# Fitting an antibody Fv to EsaB/YukD

The site on the secretion accessory protein EsaB/YukD posed a problem of mixed chemistry. Its strand and helix placed leucines among charged and polar side chains, so a binder had to cover greasy surface without leaving buried polar groups unpaired.

Target sequence: MAQDTHINVTINFKKWGGRTHDLRIPKHQPVKALLLNLVETLKMTQPNMSHCAIKVANKELLLTDDDRLTDFQITDGDIIEIL

Starting Fv: VH: EVQLVESGGGLVQPGGSLRLSCAASGFIFDDDTSNWVRQAPGKGLEWVGEIIALYHLKTTHYAESVKGRFTISRDDSKNSLYLQMNSLKTEDTAVYYCAREELVWDWDQVGPSAEFPWGQGTTVTVSS VL: DIVMTQTPLSLSVTPGQPASISCKSSQSLLRLSGRNGLNWVLQKPGQSPQRLIYEASKRSSGVPDRFSGSGSGTDFTLKISRVEAEDVGVYYCMQDLGLTTFGQGTKLEIK

A model of the two together, with the target as the first chain:
């Protein structure tokens, strides 16, 4: 079982030239930190990181830079689109 | 303790193909960067490529010298990493090592951990 | 490709004395997160490589505390506070900011 600090989500990486993947991500991280960690770990082509945003597509929530998943009603199985 | 054992090396002619395997035993990482690194006789270390695994996400990168000829894959059900080498050249002659670096997801970061086992190597000789 | 340049390429040390190896990169290894993509790897005679240091200054599991790494950006140093006979081998710096590359190696021998 994943730790209480993580959430299982589907992430759509199309805007970064990738595909949709299931990931287990930390839910307390600010959006900017989460995306920076993903870019660096996956060695992705450097996207513009000056303003970071994600959309929780199945709930039509928009989170930006300093927002954390824990500040919103986000649950396992939610679908996240990187903007 | 994680142990890695490479196999599949041997003698092959230029233009040939060979498939290397790296079997893992002991404790298994959930997330890791798995690497192939080679060392030609009397030379230093040269990175060949990697497969990065985060849960279901997998992504590969290759050194320019092998891109298009070599393919890295993994079979999680067998705890195994593979290197498919096609269109082999004499300059591919080397000892090939696999190395698997644990990746840690934690509340404030994801990145490498203190665990990075290496295998013992398998020798590939490409000559006429 | 990021070029890694080590100095010296060979080093002879009296047992019990300190040793220092320099590594310079052709571009900054400092990530936006503040972490440096710089590692130190040792290959002892007849053995597989093993990582000593990651993220410039963190010791891998089982590495003695006489090994320390420092530096940031383009200039990095590996120090051994008291060289022992078991420390002989070839030391490589290795960057993983981009596609991984190694330095030329520094051969350490005992006088």
């Amino acid at each position: 079982m994943a730790q209480d600090t993580h959430i299982n989500v589907t992430i759509n990486f199309k805007k970064w030239g990738g595909r949709t993947h299931d990931l287990r991500i930390p839910k307390h991280q600010p959006v900017k930190a989460l995306l920076l960690n993903l870019v660096e770990t996956l060695k992705m082509t450097q996207p513009n990181m000056s303003h970071c945003a994600i959309k929780v597509a199945n709930k039509e929530l928009l989170l930006t830079d300093d927002d954390r998943l824990t500040d919103f009603q986000i649950t396992d199985g939610d679908i996240i689109e990187i903007l | 303790e994680v142990q890695l054992v490479e196999s599949g090396g041997g003698l092959v002619q230029p233009g040939g193909s060979l498939r290397l395997s790296c079997a893992a035993s002991g404790f298994i990482f959930d997330d890791d960067t798995s690497n192939w690194v080679r060392q030609a006789p009397g030379k230093g270390l040269e990175w060949v490529g990697e497969i990065i695994a985060l849960y279901h996400l997998k992504t590969t990168h290759y050194a320019e010298s092998v891109k298009g000829r070599f393919t890295i894959s993994r079979d999680d059900s067998k705890n195994s990493l593979y290197l498919q080498m096609n269109s082999l050249k004499t300059e591919d002659t080397a000892v090939y090592y696999c190395a698997r670096e644990e990746l840690v997801w934690d509340w404030d970061q994801v990145g490498p951990s203190a665990e990075f086992p290496w295998g013992q190597g398998t020798t590939v000789t490409v000559s006429s | 490709d990021i070029v890694m340049t080590q100095t010296p390429l060979s080093l002879s040390v009296t047992p019990g004395q300190p040793a220092s190896i320099s590594c310079k990169s052709s571009q900054s290894l400092l990530r936006l997160s503040g972490r440096n993509g710089l590692n130190w790897v040792l290959q002892k005679p007849g053995q597989s490589p093993q990582r000593l240091i990651y993220e410039a200054s963190k010791r891998s599991s089982g590495v003695p505390d006489r090994f320390s790494g420092s530096g940031s950006g383009t200039d990095f140093t590996l120090k051994i506070s008291r060289v022992e006979a078991e420390d002989v081998g070839v030391y490589y710096c290795m960057q993983d900011l981009g596609l991984t590359t190694f330095g030329q190696g520094t051969k350490l021998e005992i006088k």

Numbering runs sequentially along each chain rather than by an antibody scheme, and binder residues are marked heavy or light. Each variant was compared with the template, the best design up to that point. All structures and binding effects came from computation, not measurement.

## Heavy His56Ser

Heavy His56, in CDR-H2, only grazed target His21 and Asp22. Following the swap, the complex showed improved predicted binding. The serine brushed target Arg24, and heavy Trp105 left target Pro26. These contacts hardly explained the gain, though a smaller residue may have let the loop settle differently. This variant became the template.

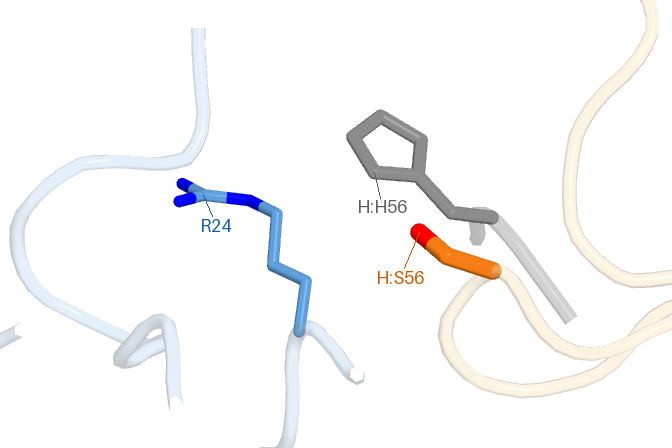
Heavy His56Ser near target Arg24, with the old binder laid onto the new pose, the old side chain gray, the new one orange and target residues blue. Here and below, any dashes link polar atoms that lie close in one sampled model; some don't hold up in repeat predictions, and the text doesn't count them.

## Heavy Leu54His/Tyr55Ser

In CDR-H2, heavy Leu54 lay against target Leu38, Thr41 and Leu42. Heavy Tyr55 covered target Ile25, Pro26, Leu34 and Leu38 and hydrogen-bonded to Gln29 and the Arg24 backbone. Set against the template, the variant was far inferior in modelled binding. Both new residues met target Leu23 and bonded to the Arg24 backbone, which probably could not repay the lost hydrophobic packing.

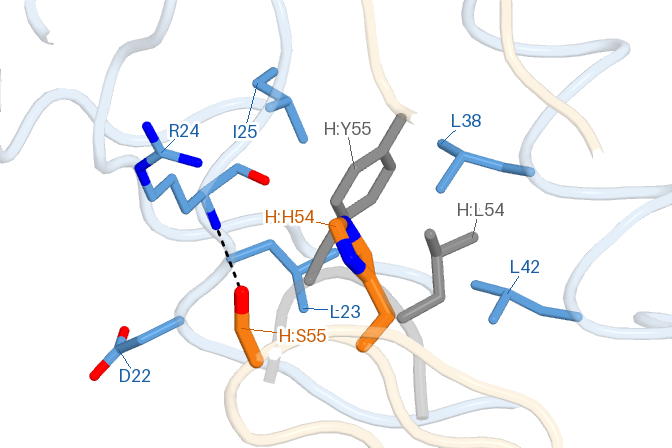
Heavy Leu54His/Tyr55Ser by target Leu23, Arg24, Leu38 and Leu42, with the old binder laid onto the new pose.

## Heavy Asp108Asn

Heavy Asp108, in CDR-H3, touched target Pro30 and made a backbone hydrogen bond to Asn37. Under this swap, the predicted interface became neither stronger nor weaker. The asparagine merely skimmed target Gln29, and heavy Tyr55 lost its bond to that residue. Neither the charge nor the lost contacts seemed essential, and the template was kept.

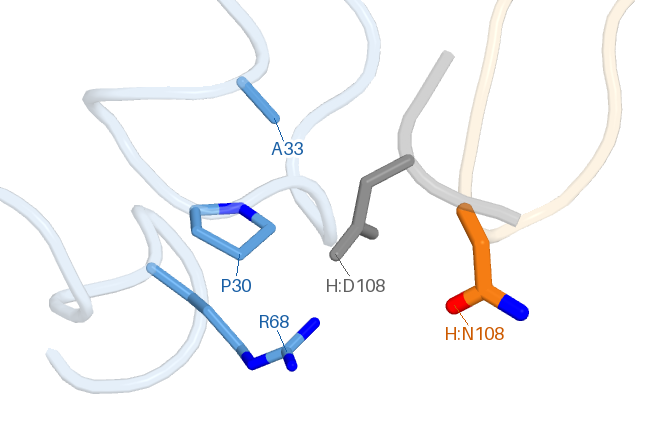
Heavy Asp108Asn with target Pro30, Ala33 and Arg68.

## Heavy Phe29Gly/Leu57Ala

Heavy Phe29, in CDR-H1, had no steady target contact, while heavy Leu57, in CDR-H2, rested on target His21 and Leu42. Following these swaps, computed binding was impaired. The glycine stayed out of contact, and the alanine scarcely reached target His21, Leu23 and Leu42. Lost packing was a plausible cause, although glycine might also have loosened CDR-H1.

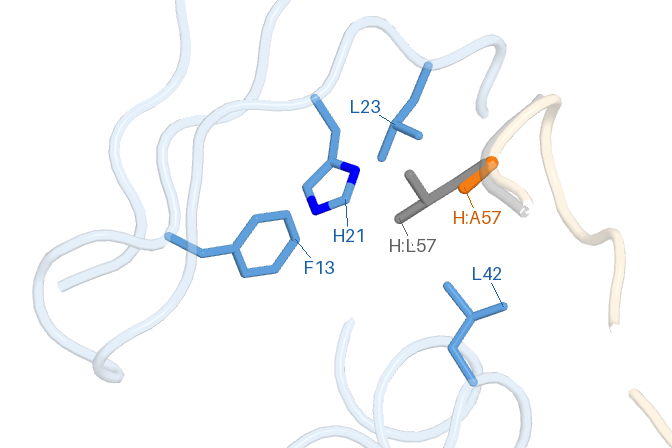
Heavy Leu57Ala with target Phe13, His21, Leu23 and Leu42.

## Light Leu32Pro

Light Leu32, in CDR-L1, contacted target Leu36 and Met49, and its backbone bonded to Glu40. The variant was indistinguishable from the template in predicted binding and was not adopted. Proline, which lacks a backbone NH, simply leaned on target Glu40, suggesting that the leucine's contacts were dispensable.

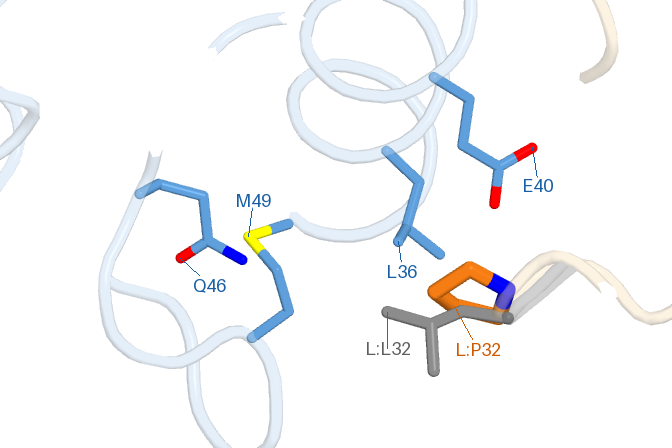
Light Leu32Pro with target Leu36, Glu40 and Met49.

## Heavy Leu57Ala

Heavy Leu57, the partner of target His21 and Leu42, was next shortened alone. Under this swap, the modelled interface became weaker. Alanine kept target His21 but lost Leu42, and heavy Leu54 shifted from target Leu38 and Thr41 toward Leu23. The longer side chain apparently helped to seat the loop, and its removal could account for the earlier result with heavy Phe29Gly/Leu57Ala.

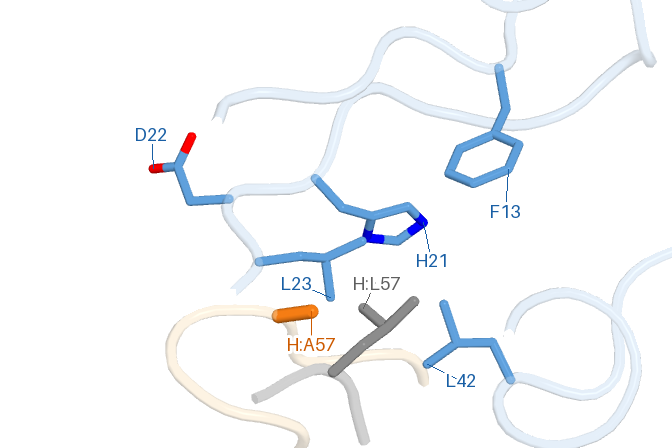
Heavy Leu57Ala with target Phe13, His21, Asp22, Leu23 and Leu42.

## Heavy Phe29Ser/light Leu97Asp

Heavy Phe29 had no lasting partner on the target, and light Leu97, in CDR-L3, only brushed target Lys43. Following the swaps, the complex showed improved predicted binding. Neither position gained contacts, but heavy Tyr55 now lay against target Gln29 and Asn37 and hydrogen-bonded to the latter. The aspartate may have attracted target Lys43 at a distance, though neither swap could be credited alone. Both entered the template.

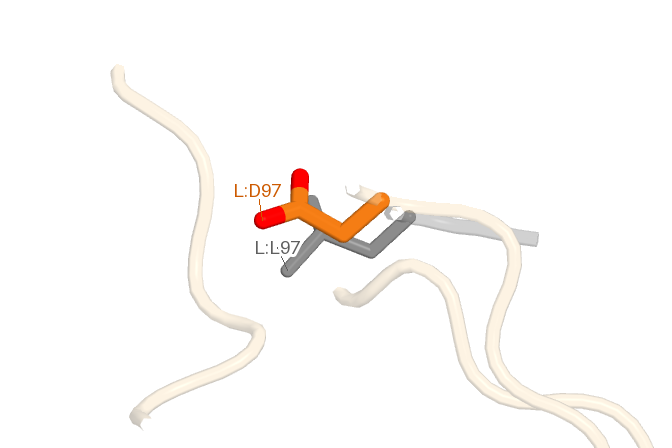
Light Leu97Asp, with no target residue close enough to be drawn.

## Heavy Ser56Glu/Trp105Thr

Heavy Ser56 grazed target Asp22 and Arg24, and heavy Trp105, in CDR-H3, lay over target Pro26 and Gln29. Compared with the template, the variant proved far inferior in computed binding. The glutamate pressed on target Arg24, the threonine hardly reached Gln29, and heavy Tyr55 lost target Gln29 and Leu34. Crowding at heavy 56, insufficient reach at heavy 105, or both may have been responsible.

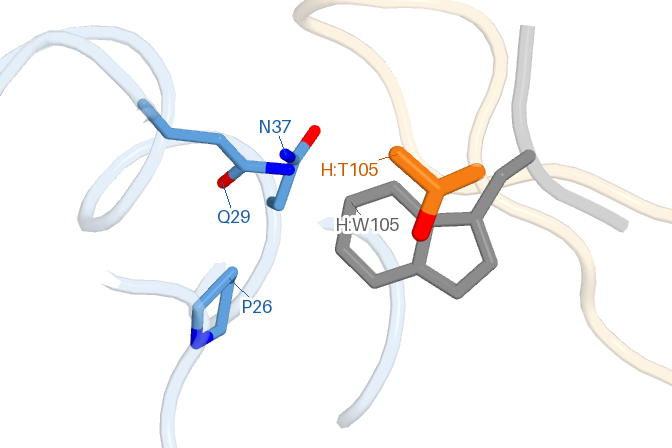
Heavy Trp105Thr with target Pro26, Gln29 and Asn37.

## Heavy Thr59Ile/light Arg31Tyr

Heavy Thr59, in CDR-H2, touched target Leu42 and bonded to its backbone, while light Arg31, in CDR-L1, lay against target Glu40. Under these swaps, predicted interface strength stayed about level, and the template stood. Both replacements kept their neighbours, although isoleucine could not form the hydrogen bond. Packing alone seemed sufficient here.

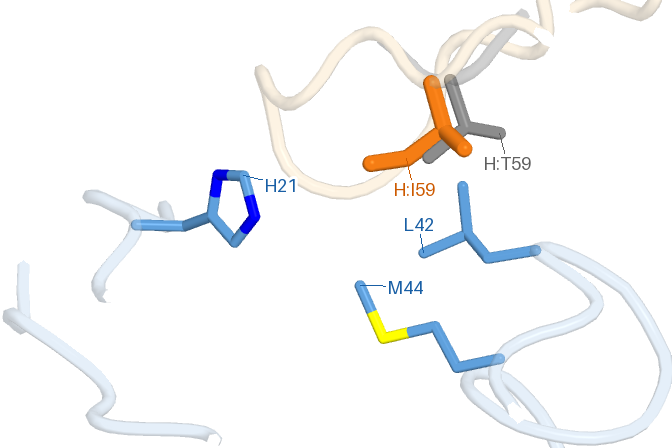
Heavy Thr59Ile with target His21, Leu42 and Met44.

## Heavy Leu54Thr/Asp108His

Heavy Leu54 met target Thr41 and Leu42, and heavy Asp108 touched target Pro30 and Ala33 while bonding through its backbone to Asn37. Following the swaps, predicted binding was severely impaired. The variant could not be placed reliably, so no contacts explained the loss. A short, polar threonine might have suited the greasy helix face poorly, but the histidine could also have contributed.

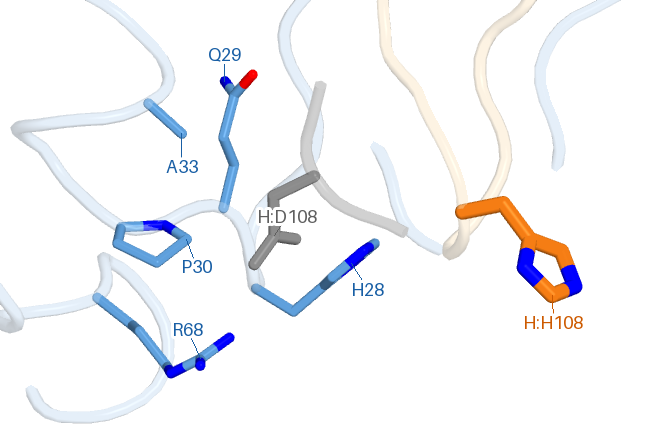
Heavy Asp108His near target Gln29, Pro30 and Ala33, with the variant laid onto the earlier design's pose.

## Heavy Glu102Ser/Trp105Glu

In CDR-H3, heavy Glu102 made no steady target contact, and heavy Trp105 covered target Pro26 and Gln29. Set against the template, the variant was superior in modelled binding. The serine remained out of contact, whereas the new glutamate hydrogen-bonded to target His28 and Gln29. Heavy Leu54 also regained target Leu38, and heavy Leu57 reached target Phe13 and Leu42. This polar target loop probably preferred a hydrogen-bond acceptor to an aromatic ring, though the swaps were not separated. Both were carried forward.

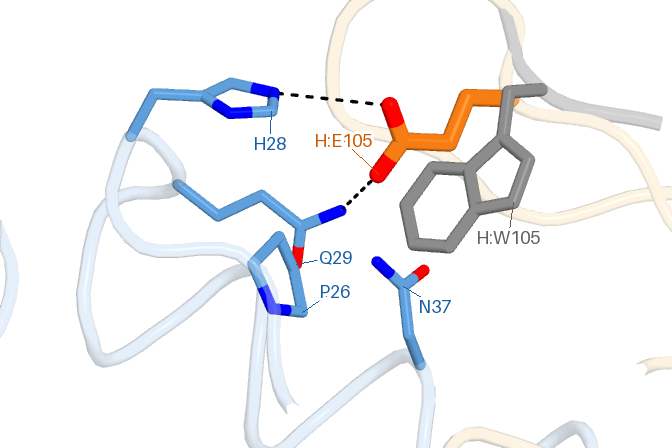
Heavy Trp105Glu with target Pro26, His28 and Gln29.

## Heavy Glu50Trp/Asp108Leu

Heavy Glu50, in CDR-H2, formed a salt bridge with target Lys43, and heavy Asp108 engaged target Pro30 and Asn37. Under these swaps, the computed interface became weaker. Leucine preserved the aspartate's contacts, but tryptophan only rested against target Lys43, which now sat near the similarly charged light Arg31. Leaving the lysine without its salt bridge was the likeliest cost.

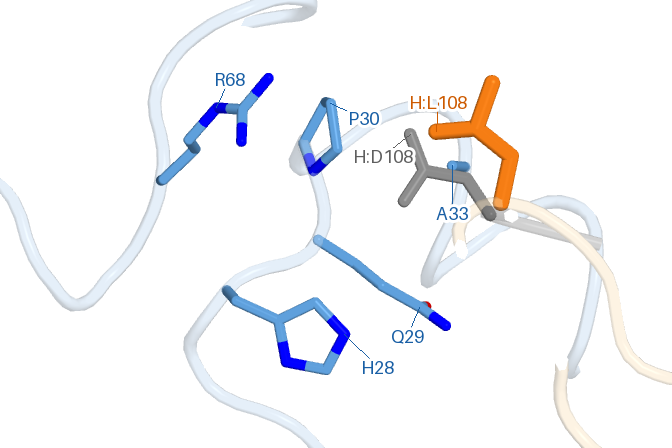
Heavy Asp108Leu with target Gln29, Pro30 and Ala33.

## Heavy Ile52Tyr/Tyr55Phe

Heavy Ile52, in CDR-H2, fitted against target Thr41, Leu42 and Lys43. Heavy Tyr55 lay among target His6, Arg24, Ile25, Pro26 and Leu34, bonding to Gln29 and the Arg24 backbone. Following the swaps, the complex showed greatly impaired predicted binding, and no dependable pose emerged. Because the bond to target Gln29 had earlier been lost without penalty, bulk at heavy 52 was a tentative suspect, but the missing hydroxyl could not be excluded.

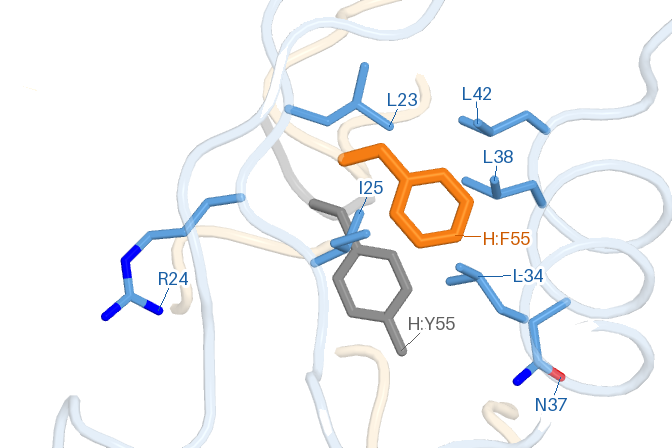
Heavy Tyr55Phe near target Arg24, Ile25 and Leu34, with the variant laid onto the earlier design's pose.

## Heavy Leu54Val/light Leu32Ile

Heavy Leu54 covered target Leu38, Thr41 and Leu42, while light Leu32 met target Leu36 and Met49 and bonded to Glu40. Against the template, this variant was far inferior in predicted binding. Valine no longer reached target Leu38, and isoleucine kept its packing but lost the bond. Since proline had given up that bond harmlessly, the shorter, beta-branched valine was the more probable cause.

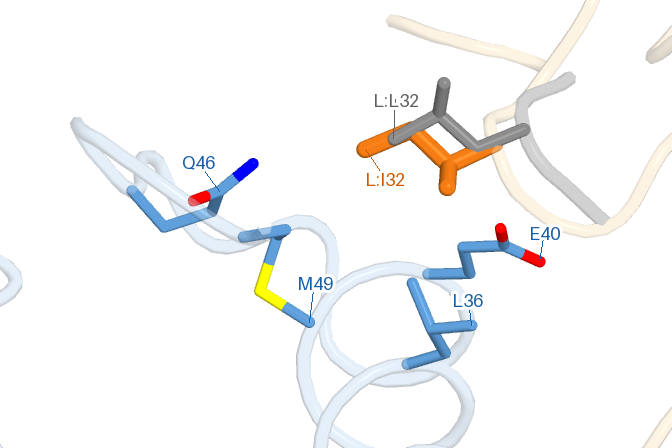
Light Leu32Ile with target Leu36, Glu40 and Met49.

## Heavy Asp108Phe/Val110Leu

In CDR-H3, heavy Asp108 touched target Pro30, heavy Val110 touched target Asn37, and both backbones bonded to that asparagine. Under the swaps, the modelled interface became weaker. Yet both bonds survived, phenylalanine added target Gln29 and Arg68, and leucine added Thr41. The extra bulk may have unsettled CDR-H2, where heavy Ile52 lost target Lys43 and heavy Tyr55 exchanged target Gln29 and Leu34 for Leu23 and Leu38.

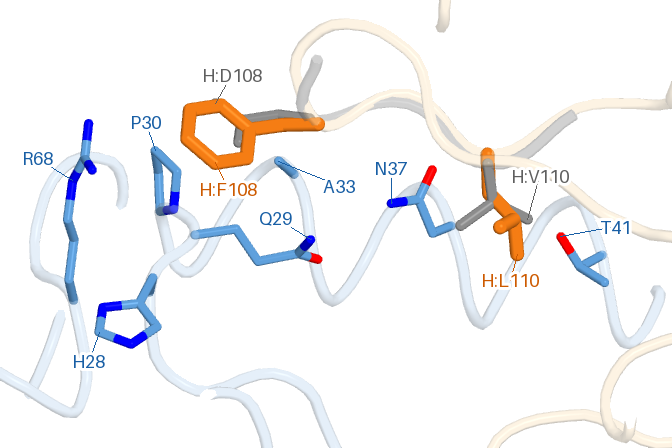
Heavy Asp108Phe/Val110Leu with target Gln29, Pro30, Asn37, Thr41 and Arg68.

## Heavy Leu54Tyr/light Leu32Gln

Heavy Leu54 again began against target Leu38, Thr41 and Leu42, and light Leu32 against target Leu36, Glu40 and Met49. Following these swaps, computed binding was sharply impaired. Both replacements kept those partners, with tyrosine adding target Asn37 and glutamine bonding to the target Pro47 backbone. However, heavy Tyr55 and Thr59 each lost a hydrogen bond, suggesting that the large ring had displaced its neighbours.

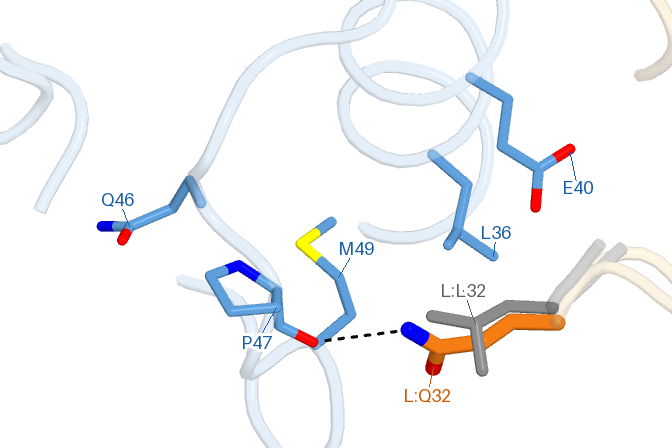
Light Leu32Gln with target Leu36, Glu40, Pro47 and Met49.

## Heavy Ser102Glu/light Arg31Gly

Heavy Ser102 had no steady target partner, and light Arg31 leaned on target Glu40. The variant was indistinguishable from the template in predicted binding and was not adopted. The restored glutamate stayed out of contact, and glycine only skimmed target Glu40. Unless the swaps offset each other, neither side chain mattered much, which pointed to heavy Trp105Glu as the source of the earlier gain.

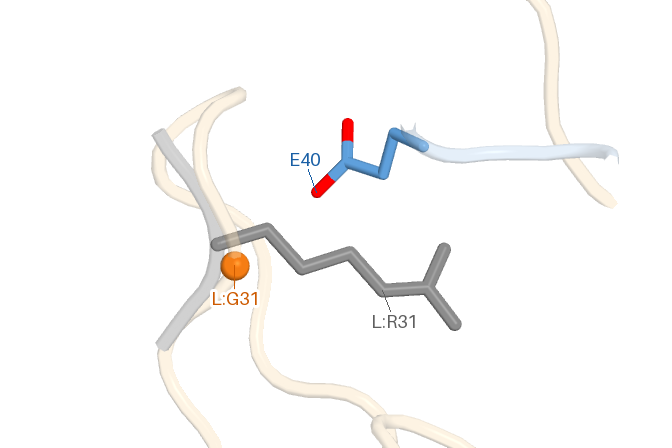
Light Arg31Gly with target Glu40.

## Heavy Phe29Ser/His56Ser/Glu102Ser/Trp105Glu/light Leu97Asp

The best design overall combined these swaps. Its interface was modelled with confidence, and its predicted binding was far better than that of the starting Fv.

Final Fv: VH: EVQLVESGGGLVQPGGSLRLSCAASGFISDDDTSNWVRQAPGKGLEWVGEIIALYSLKTTHYAESVKGRFTISRDDSKNSLYLQMNSLKTEDTAVYYCARESLVEDWDQVGPSAEFPWGQGTTVTVSS VL: DIVMTQTPLSLSVTPGQPASISCKSSQSLLRLSGRNGLNWVLQKPGQSPQRLIYEASKRSSGVPDRFSGSGSGTDFTLKISRVEAEDVGVYYCMQDDGLTTFGQGTKLEIK

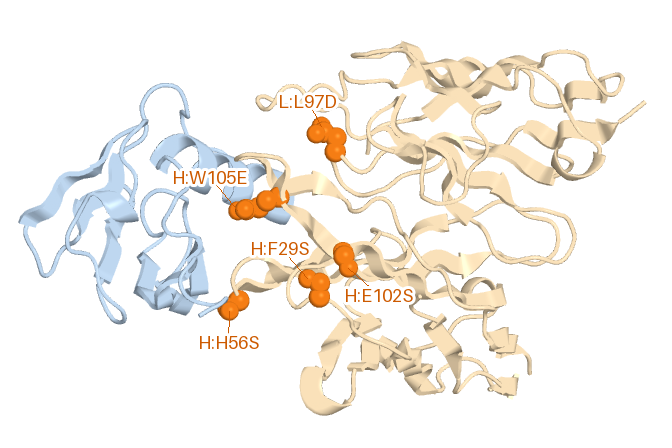
The whole final complex, with the target pale blue, the binder pale orange and side chains that differ from the start as orange spheres.

The predictions favored an interface carried by a closely fitted CDR-H2. Heavy Ile52, Leu54 and Leu57 supplied medium-sized aliphatic side chains around target Leu42, and heavy Tyr55 set an aromatic ring between the target's strand and helix. Every variant that altered heavy 52, 54 or 55 fared far worse, although none was a single swap.

Around this core, the predictions favored a small residue at heavy 56 and, less directly, glutamate at heavy 50 for target Lys43 and at heavy 105 for target His28 and Gln29. Heavy Ser29 and light Asp97 were supported only as a pair. Light Ser33 bonded to target Glu40, and the backbones of light Asp96 and Gly98 to target Lys43, but these positions went untested. Light 31, light 32 and heavy 59 appeared more tolerant.

The changes to avoid, on these predictions, were shortening heavy 57, resizing heavy 54 or making it polar, removing the acid at heavy 50, and adding bulk around heavy 108 and 110, even when it brought new contacts.